# Reviewing a nanobody interface with an RsaL-like helix-turn-helix protein

The target, an RsaL-like HTH domain-containing protein from Chromobacteriaceae: MKQTKLDPRVLRKQLGLNQTDFWGRIGITQSGGCRYESGRPMPKPVRAVLGVVYLGEKIEPYEDLREAA

The starting nanobody: QVQLQESGGGLVQAGGSLRLSCAASGNTSNIATMGWYRQAPGKERELVASILKIGTAFYADSVKGRFTISRDNAKNTVYLQMNSLKPEDTAVYYCAALKYYSTGGDIYLSSDNNYWGQGTQVTVSS

Here is the predicted structure of the unmutated complex.
Amino acid sequence: MKQTKLDPRVLRKQLGLNQTDFWGRIGITQSGGCRYESGRPMPKPVRAVLGVVYLGEKIEPYEDLREAA
Amino acid sequence: QVQLQESGGGLVQAGGSLRLSCAASGNTSNIATMGWYRQAPGKERELVASILKIGTAFYADSVKGRFTISRDNAKNTVYLQMNSLKPEDTAVYYCAALKYYSTGGDIYLSSDNNYWGQGTQVTVSS
């Protein structure tokens, strides 16, 4: 079974937080958070901050060795 | 797979205290949040308290100042200290845990990662 990428609505509801409080904790407006909960893809920095603030993850150095065009 | 086992429920007089425990076993890596929910007869299940891996706690307004949630990450156990109990606190209390998975630089978390205990009865007599 394929795991679903981070669903912020699930996390928020399990903590009992409204959108304003949950998203505001990481500097995102209620309306911006509502869009993410409605399916707007979260950029990697947003996912990383959620991981740090709510999951206790550490920010690892990111090495991107993409070939420049 | 995570199994949750609640303990500590029972009958107590109004104004009394109880301490609930919930131990997680099985694959206990990456438990993001743990929490307590309750359901009284004829009512919907409601969140009582939740706690992050990093120790930050959140409470329903109805229990603020009376209940304290805590978490021992080494034992994968969450506790709910319930003080100044009222008859309105009578309910089945359920432990919940939300897991996540971190692989390939991505985080995976959905409703499929919710785990629930069997519940423990708390009865507060007047």

The site takes in the target's N-terminal loop (Lys2 to Asp7), the helix and turn from Val10 to Leu17, and a later stretch around Tyr54, Leu55 and Glu57. The nanobody's CDR3 runs along the N-terminal loop and reaches Leu55 and Glu57, while CDR1, CDR2 and the framework gather around Gln14 to Leu17. Numbering is sequential along each chain and follows no antibody scheme.

All structures and binding verdicts here come from interface predictions, not measurements. Each variant is made from the baseline, the best design so far, and compared with it. Mutations are always in the nanobody.

## 1. G105L, D106Y and S111L

With G105L, D106Y and S111L in CDR3, the variant is a poorer predicted binder. Tyrosine cannot keep the salt bridges that Asp106 makes with target Lys5 and Arg47, and the leucines add bulk where there was little or no contact. The variant has no reliably modelled position on the target, so the cause remains open. The starting design stays the baseline.

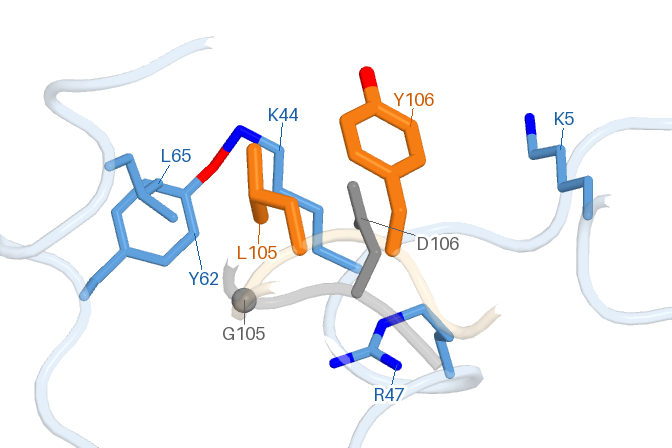
D106Y and G105L near target Lys5, Lys44 and Arg47, with old side chains gray, new ones orange and target residues blue. The close-ups each come from a single predicted structure, whose polar contacts are dashed; some don't hold up in repeat predictions, and the text doesn't count them.

## 2. S102K and S110G

The CDR3 pair S102K and S110G outperforms the baseline in silico. Ser102 only grazes target Glu57, whereas lysine lies against it and forms a salt bridge. Gly110 gives up serine's packing against target Thr4, and nanobody Tyr101 and Asn113 lose their contacts with target Gln3. The new charge pair is a plausible source of the gain, though it is not tested alone. Both mutations are carried forward.

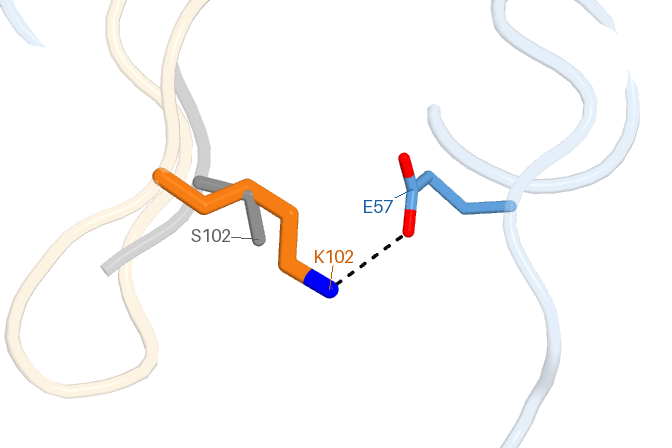
S102K beside target Glu57.

## 3. F58M and I107K

Combining F58M in CDR2 with I107K in CDR3 is expected to give a much weaker binder. Met58 keeps phenylalanine's contacts with target Leu17 and Arg25 but misses Leu15. Lys107 retains the backbone hydrogen bond with target Leu6 and reaches Glu57, yet it puts a charge against Leu6 and Leu55, where isoleucine seems better suited. The nanobody settles differently, and its Tyr37 and Ser50 lose hydrogen bonds to target Gln14 and Leu15. Neither mutation is kept.

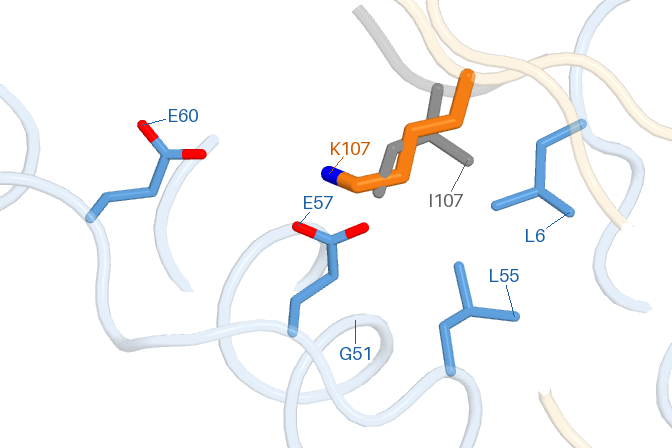
I107K among target Leu6, Leu55 and Glu57.

## 4. K53E

The CDR2 mutation K53E is disfavored by the calculation. In the baseline, Lys53 donates a hydrogen bond to the backbone of target Leu55. Glutamate cannot do this and only brushes Leu55 and Gly56. Its negative charge may also be unwelcome near target Glu57. Lysine stays.

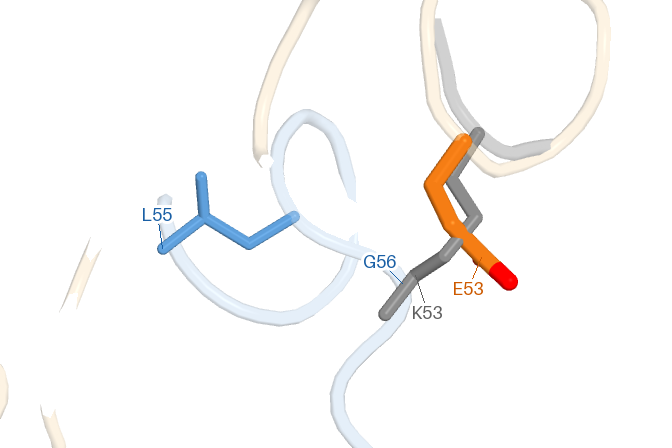
K53E next to target Leu55 and Gly56.

## 5. D112E

D112E, in CDR3, makes a better predicted binder and enters the baseline. Aspartate has only a glancing contact with target Lys2, while glutamate hydrogen-bonds to the backbone and side chain of target Thr4. The charge is unchanged, so the gain probably comes from the reach of an extra methylene group.

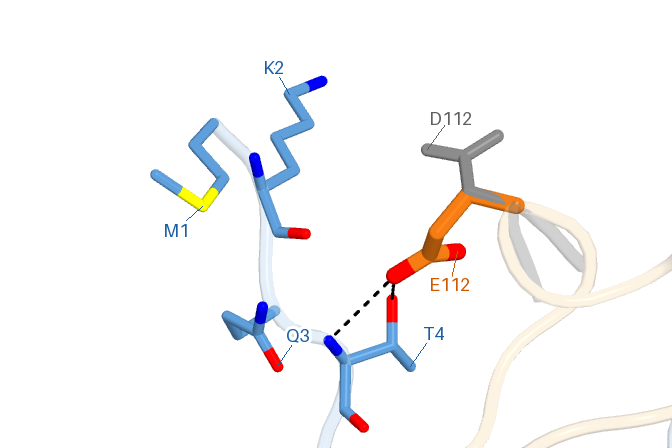
D112E alongside target Met1 to Thr4.

## 6. T103R, D106E and S111E

A variant carrying T103R, D106E and S111E in CDR3 is favored by the calculation. Arg103 hydrogen-bonds to target Gln3, where threonine had no lasting contact. Asp106 by now only skims target Lys5, and the longer Glu106 restores a salt bridge to Arg47. Glu111 rests against target Val10, which serine scarcely reached, and nanobody Glu112 gains contact with target Lys2. The credit cannot be divided, and all three mutations are adopted.

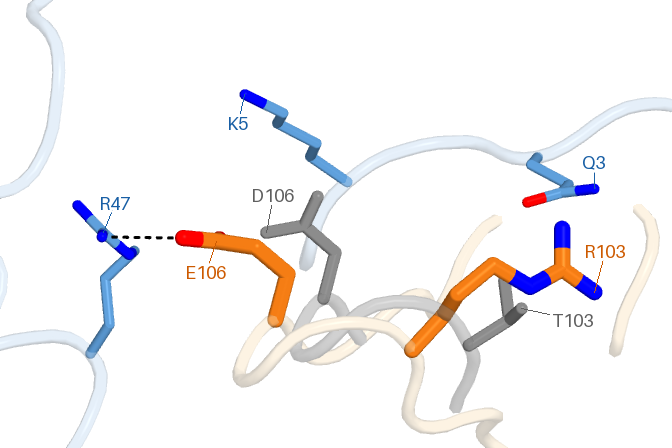
D106E and T103R with target Gln3, Lys5 and Arg47.

## 7. R103Y

R103Y leaves predicted binding about level. Tyrosine loses arginine's hydrogen bond to target Gln3 and finds no stable partner. That bond therefore appears to add little, which suggests that variant 6 owes more to its glutamates. The baseline keeps Arg103.

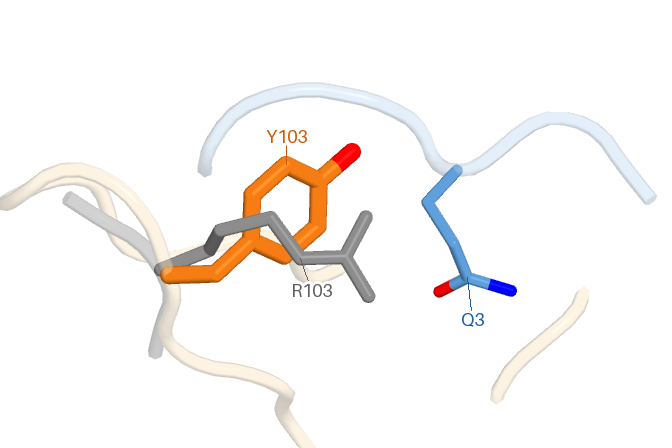
R103Y near target Gln3.

## 8. Y100R

The calculation is essentially indifferent to Y100R in CDR3. Like tyrosine, arginine lies against target Leu55 and Glu57, and it turns the hydrogen bond with Glu57 into a salt bridge. Nanobody Leu109 gains contact with target Leu55, but Lys53 loses its bond to that residue and Phe58 leaves target Leu15. These changes may cancel out. Tyr100 is retained.

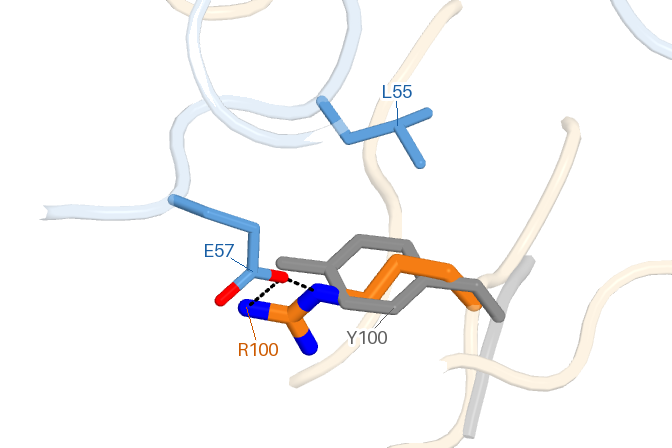
Y100R against target Leu55 and Glu57.

## 9. L52N and L109M

Together, L52N in CDR2 and L109M in CDR3 underperform in silico. The polar Asn52 still meets target Leu15 but loses Tyr54. Met109 preserves the backbone bonds with target Thr4 and Asp7 and the packing against Leu6 and Leu11, while trading Val10 for Leu55. The framework's contacts with target Gln14 and Gly16 also thin out. A poorer hydrophobic fit at either position could outweigh a new salt bridge from nanobody Lys53 to target Glu57. The baseline stands.

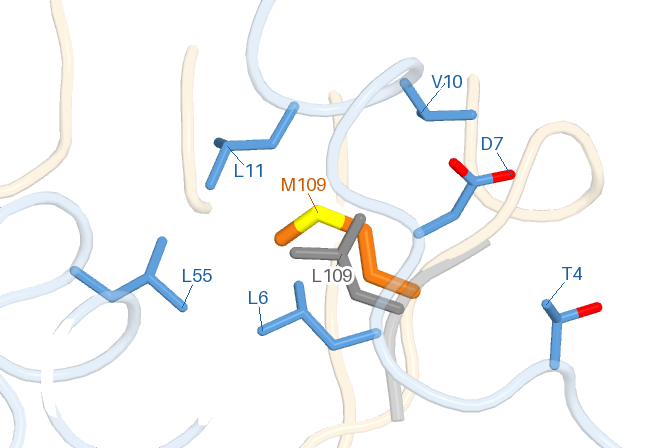
L109M among target Leu6, Val10, Leu11 and Leu55.

## 10. G110I

With G110I alone, the nanobody is expected to be a far weaker binder. Gly110 sits lightly against target Thr4 and Val10. Isoleucine brushes more of the N-terminal loop without packing well anywhere. Nanobody Leu109 exchanges its backbone bond with target Thr4 for one with Lys5, and Ile107 loses its packing against target Leu6. A bulky, branched side chain apparently disturbs the pairing of the two backbones, so glycine remains.

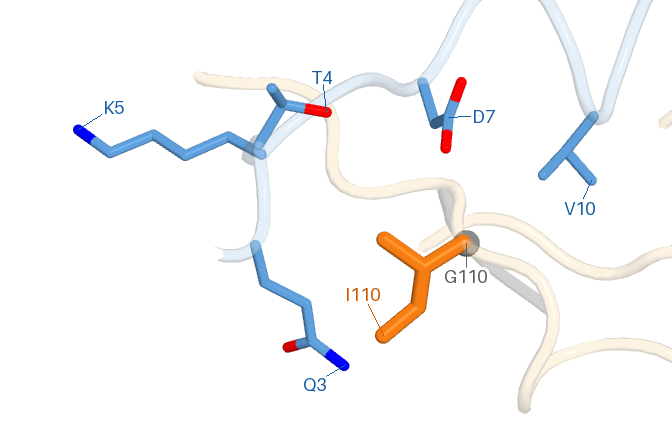
G110I beside target Gln3, Thr4, Lys5, Asp7 and Val10.

## 11. I107Q and L109N

I107Q with L109N yields a much poorer predicted binder. Gln107 keeps isoleucine's contacts and adds hydrogen bonds to target Glu57 and the Arg47 backbone. Asn109 bonds to target Thr4 but loses the backbone bond with Asp7 and leucine's packing against Leu6, Val10 and Leu11. Nanobody Tyr37 also loosens its hold on target Gln14. The added polar bonds seem a poor exchange for covering a hydrophobic surface, and both mutations are dropped.

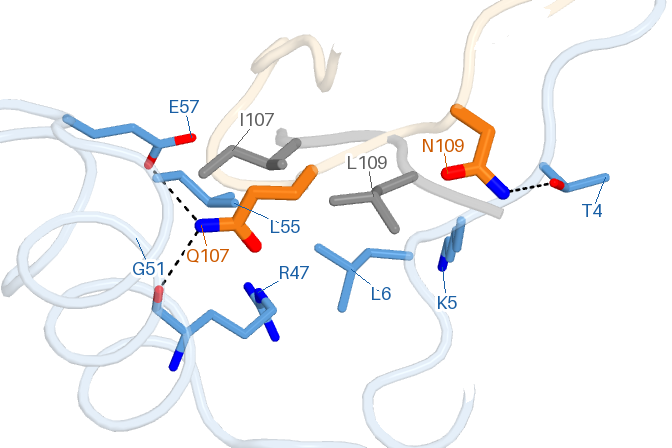
I107Q and L109N with target Thr4, Leu6, Arg47, Leu55 and Glu57.

## 12. S50Y and E112Y

The calculation strongly disfavors S50Y in CDR2 paired with E112Y. Tyr50 keeps serine's contacts with target Leu15, but Tyr112 abandons Lys2 and Thr4 for Gln14. The nanobody moves, separating its Thr33 from target Leu15 and breaking Tyr37's hydrogen bonds to Gln14. Crowding by the ring at 50, the lost Thr4 bonds, or both could be responsible. The baseline is unchanged.

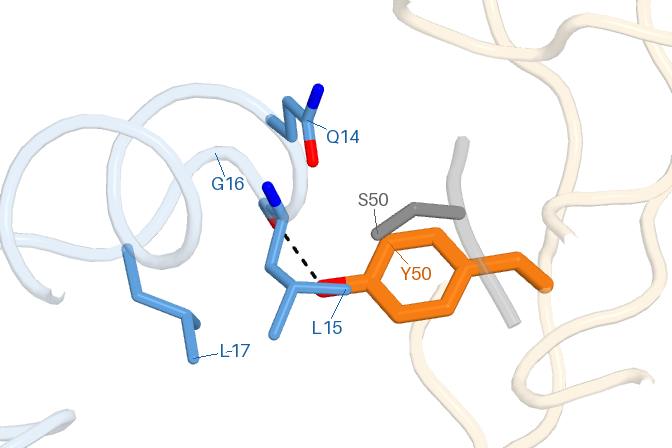
S50Y near target Gln14, Leu15, Gly16 and Leu17.

## 13. R103L and E112D

The variant with R103L and E112D is expected to be a weaker binder and is set aside. Leu103 loses the bond to target Gln3, while Asp112 falls short of target Thr4 and hardly meets Lys2. Losing the Gln3 bond made little difference in variant 7, and E112D reverses the gain of variant 5, so the shorter acid is the likelier cause.

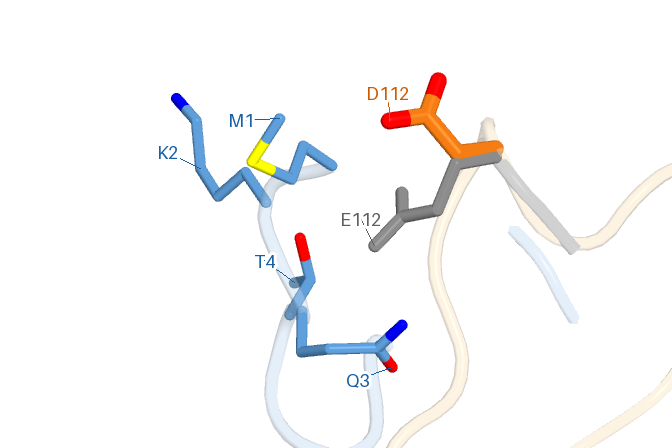
E112D alongside target Met1 to Thr4.

## 14. A96G

A96G, at the base of CDR3, performs much like the baseline in silico. Alanine's faint contact with target Gln14 disappears and nanobody Trp116 meets that residue, while Glu112 loses its packing against target Lys2. The methyl group seems to matter little, and the mutation is not taken up.

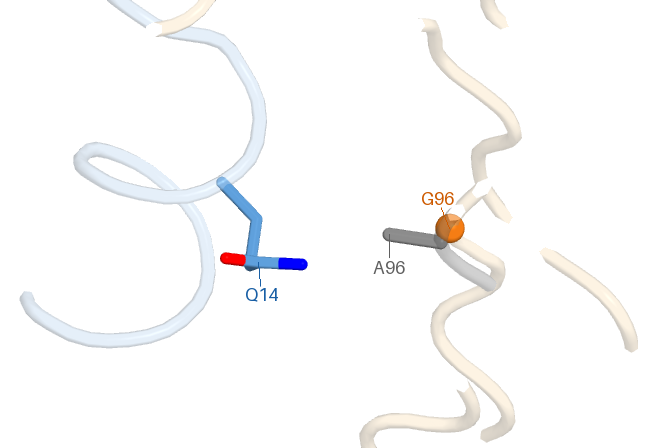
A96G near target Gln14.

## 15. N114I

The CDR3 mutation N114I is expected to make a stronger binder. Asparagine hydrogen-bonds to target Gln14 and lies against it. Isoleucine gives up the bond but keeps the packing and extends it to Val10, although nanobody Tyr37 no longer packs against Gln14. Covering this nonpolar part of the helix appears to be worth more than the hydrogen bond. Ile114 joins the baseline.

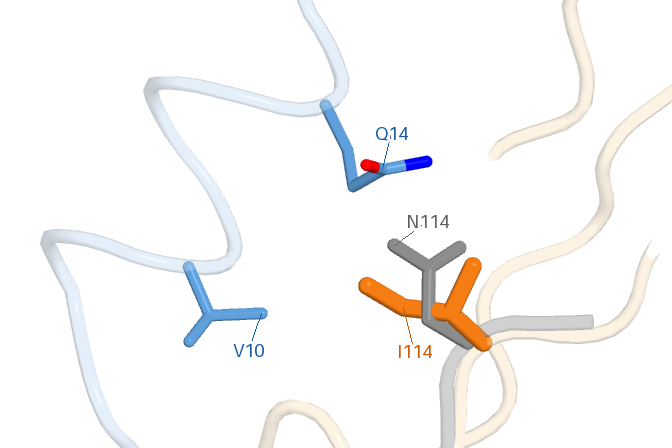
N114I against target Val10 and Gln14.

## 16. K53R

K53R produces no clear change in predicted binding. Arginine keeps the hydrogen bond to the backbone of target Leu55 and loses only lysine's packing against Gly56. Set beside K53E, this suggests that the position needs a positively charged donor, with its exact shape less important. Lys53 stays in place.

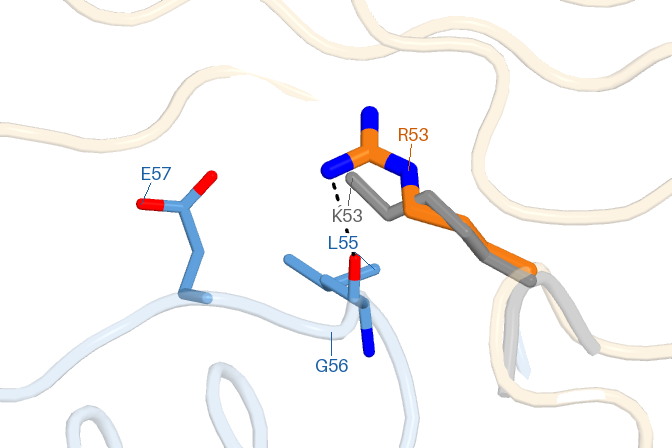
K53R next to target Leu55, Gly56 and Glu57.

## 17. S50N and L109I

S50N plus L109I is a poorer predicted binder than the baseline. Asn50 moves serine's hydrogen bond from the backbone of target Leu15 to that of Gln14. Ile109 keeps the backbone pairing and the Leu6 contact, but leaves target Val10 and Leu11 for Leu55. Nanobody Ile114 also loses Val10. Branching nearer the backbone may prevent isoleucine from reaching the helix as leucine does, though S50N could share the blame. Neither is carried forward.

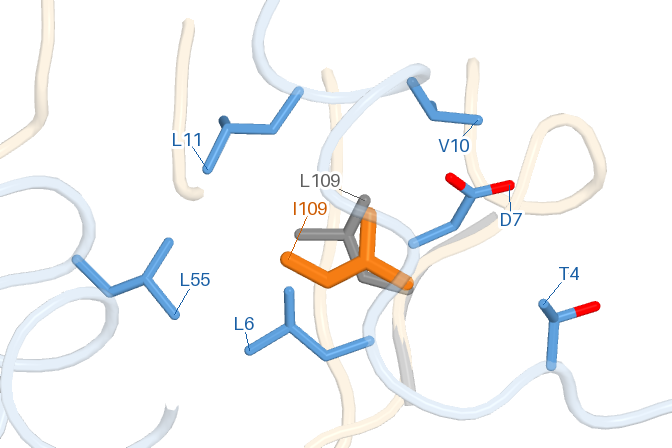
L109I among target Leu6, Val10, Leu11 and Leu55.

## 18. L52T, R103K and L109V

Introducing L52T, R103K and L109V gives a variant that underperforms in silico. Thr52 only grazes target Leu15 and Tyr54, and Lys103 loses the bond to Gln3. Val109 holds the backbone pairing and the Leu6 contact but misses Val10 and Leu11. Nanobody Lys53 also loses its bond to target Leu55. Since position 103 has proved tolerant, shortening the leucines is the more probable cause. The baseline is retained.

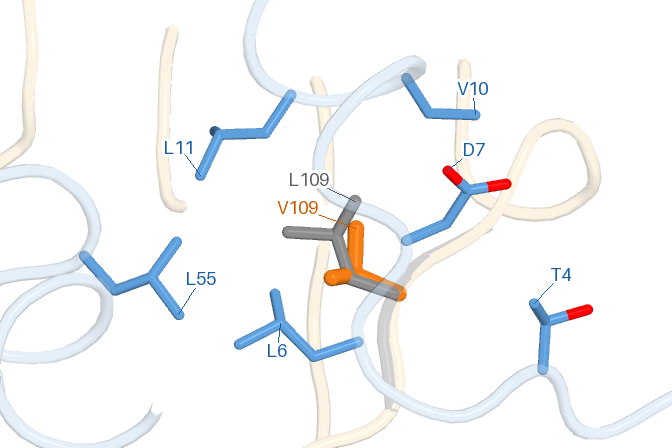
L109V with target Thr4, Leu6, Asp7, Val10 and Leu11.

## What the predictions favor for this target

The best design is variant 15, which carries S102K, T103R, D106E, S110G, S111E, D112E and N114I. It is a far better predicted binder than the starting nanobody, and its interface is modelled with confidence.

Its sequence: QVQLQESGGGLVQAGGSLRLSCAASGNTSNIATMGWYRQAPGKERELVASILKIGTAFYADSVKGRFTISRDNAKNTVYLQMNSLKPEDTAVYYCAALKYYKRGGEIYLGEENIYWGQGTQVTVSS

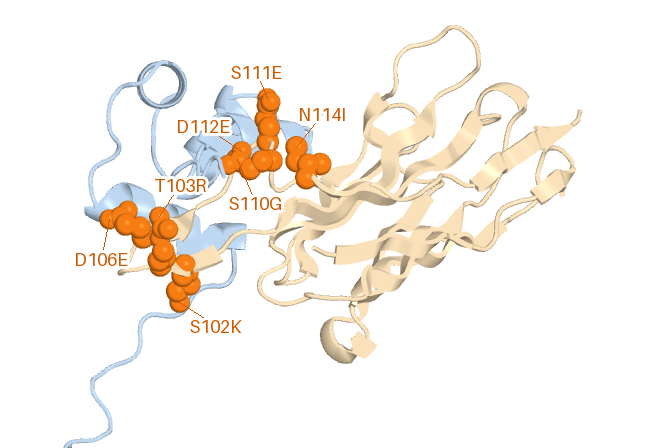
The final complex, with the target pale blue, the nanobody pale orange and side chains that differ from the start as orange spheres.

The predictions favor a CDR3 that pairs its backbone with target Thr4, Leu6 and Asp7 and covers the adjacent hydrophobic surface. Nanobody Ile107 meets Leu6 and Leu55, Leu109 meets Leu6, Val10 and Leu11, and Ile114 meets Val10 and Gln14. Every variant that replaces Leu109 loses its Val10 contact and fares worse, though each also carries another mutation. Position 110 should stay small, with glycine in the best design.

Around target Gln14, Leu15 and Tyr54, the favored arrangement keeps nanobody Tyr37 and Ser50 for hydrogen bonds and Leu52 and Phe58 for packing. At the edges, long charged side chains fit well: glutamate at 112 for target Thr4, glutamate at 106 for Arg47, lysine at 102 for Glu57, and lysine or arginine at 53 for the Leu55 backbone. Positions 96, 100 and 103 tolerate the single mutations tried.

The calculations argue against branched bulk at 110, an acid at 53 and a shorter acid at 112. On the evidence of combined mutations, they also discourage polar residues at 107 and 109, smaller ones at 52 and 109, and larger ones at 50. Extra hydrogen bonds or salt bridges do not rescue predicted binding in the variants that give up hydrophobic packing at 52 or 109.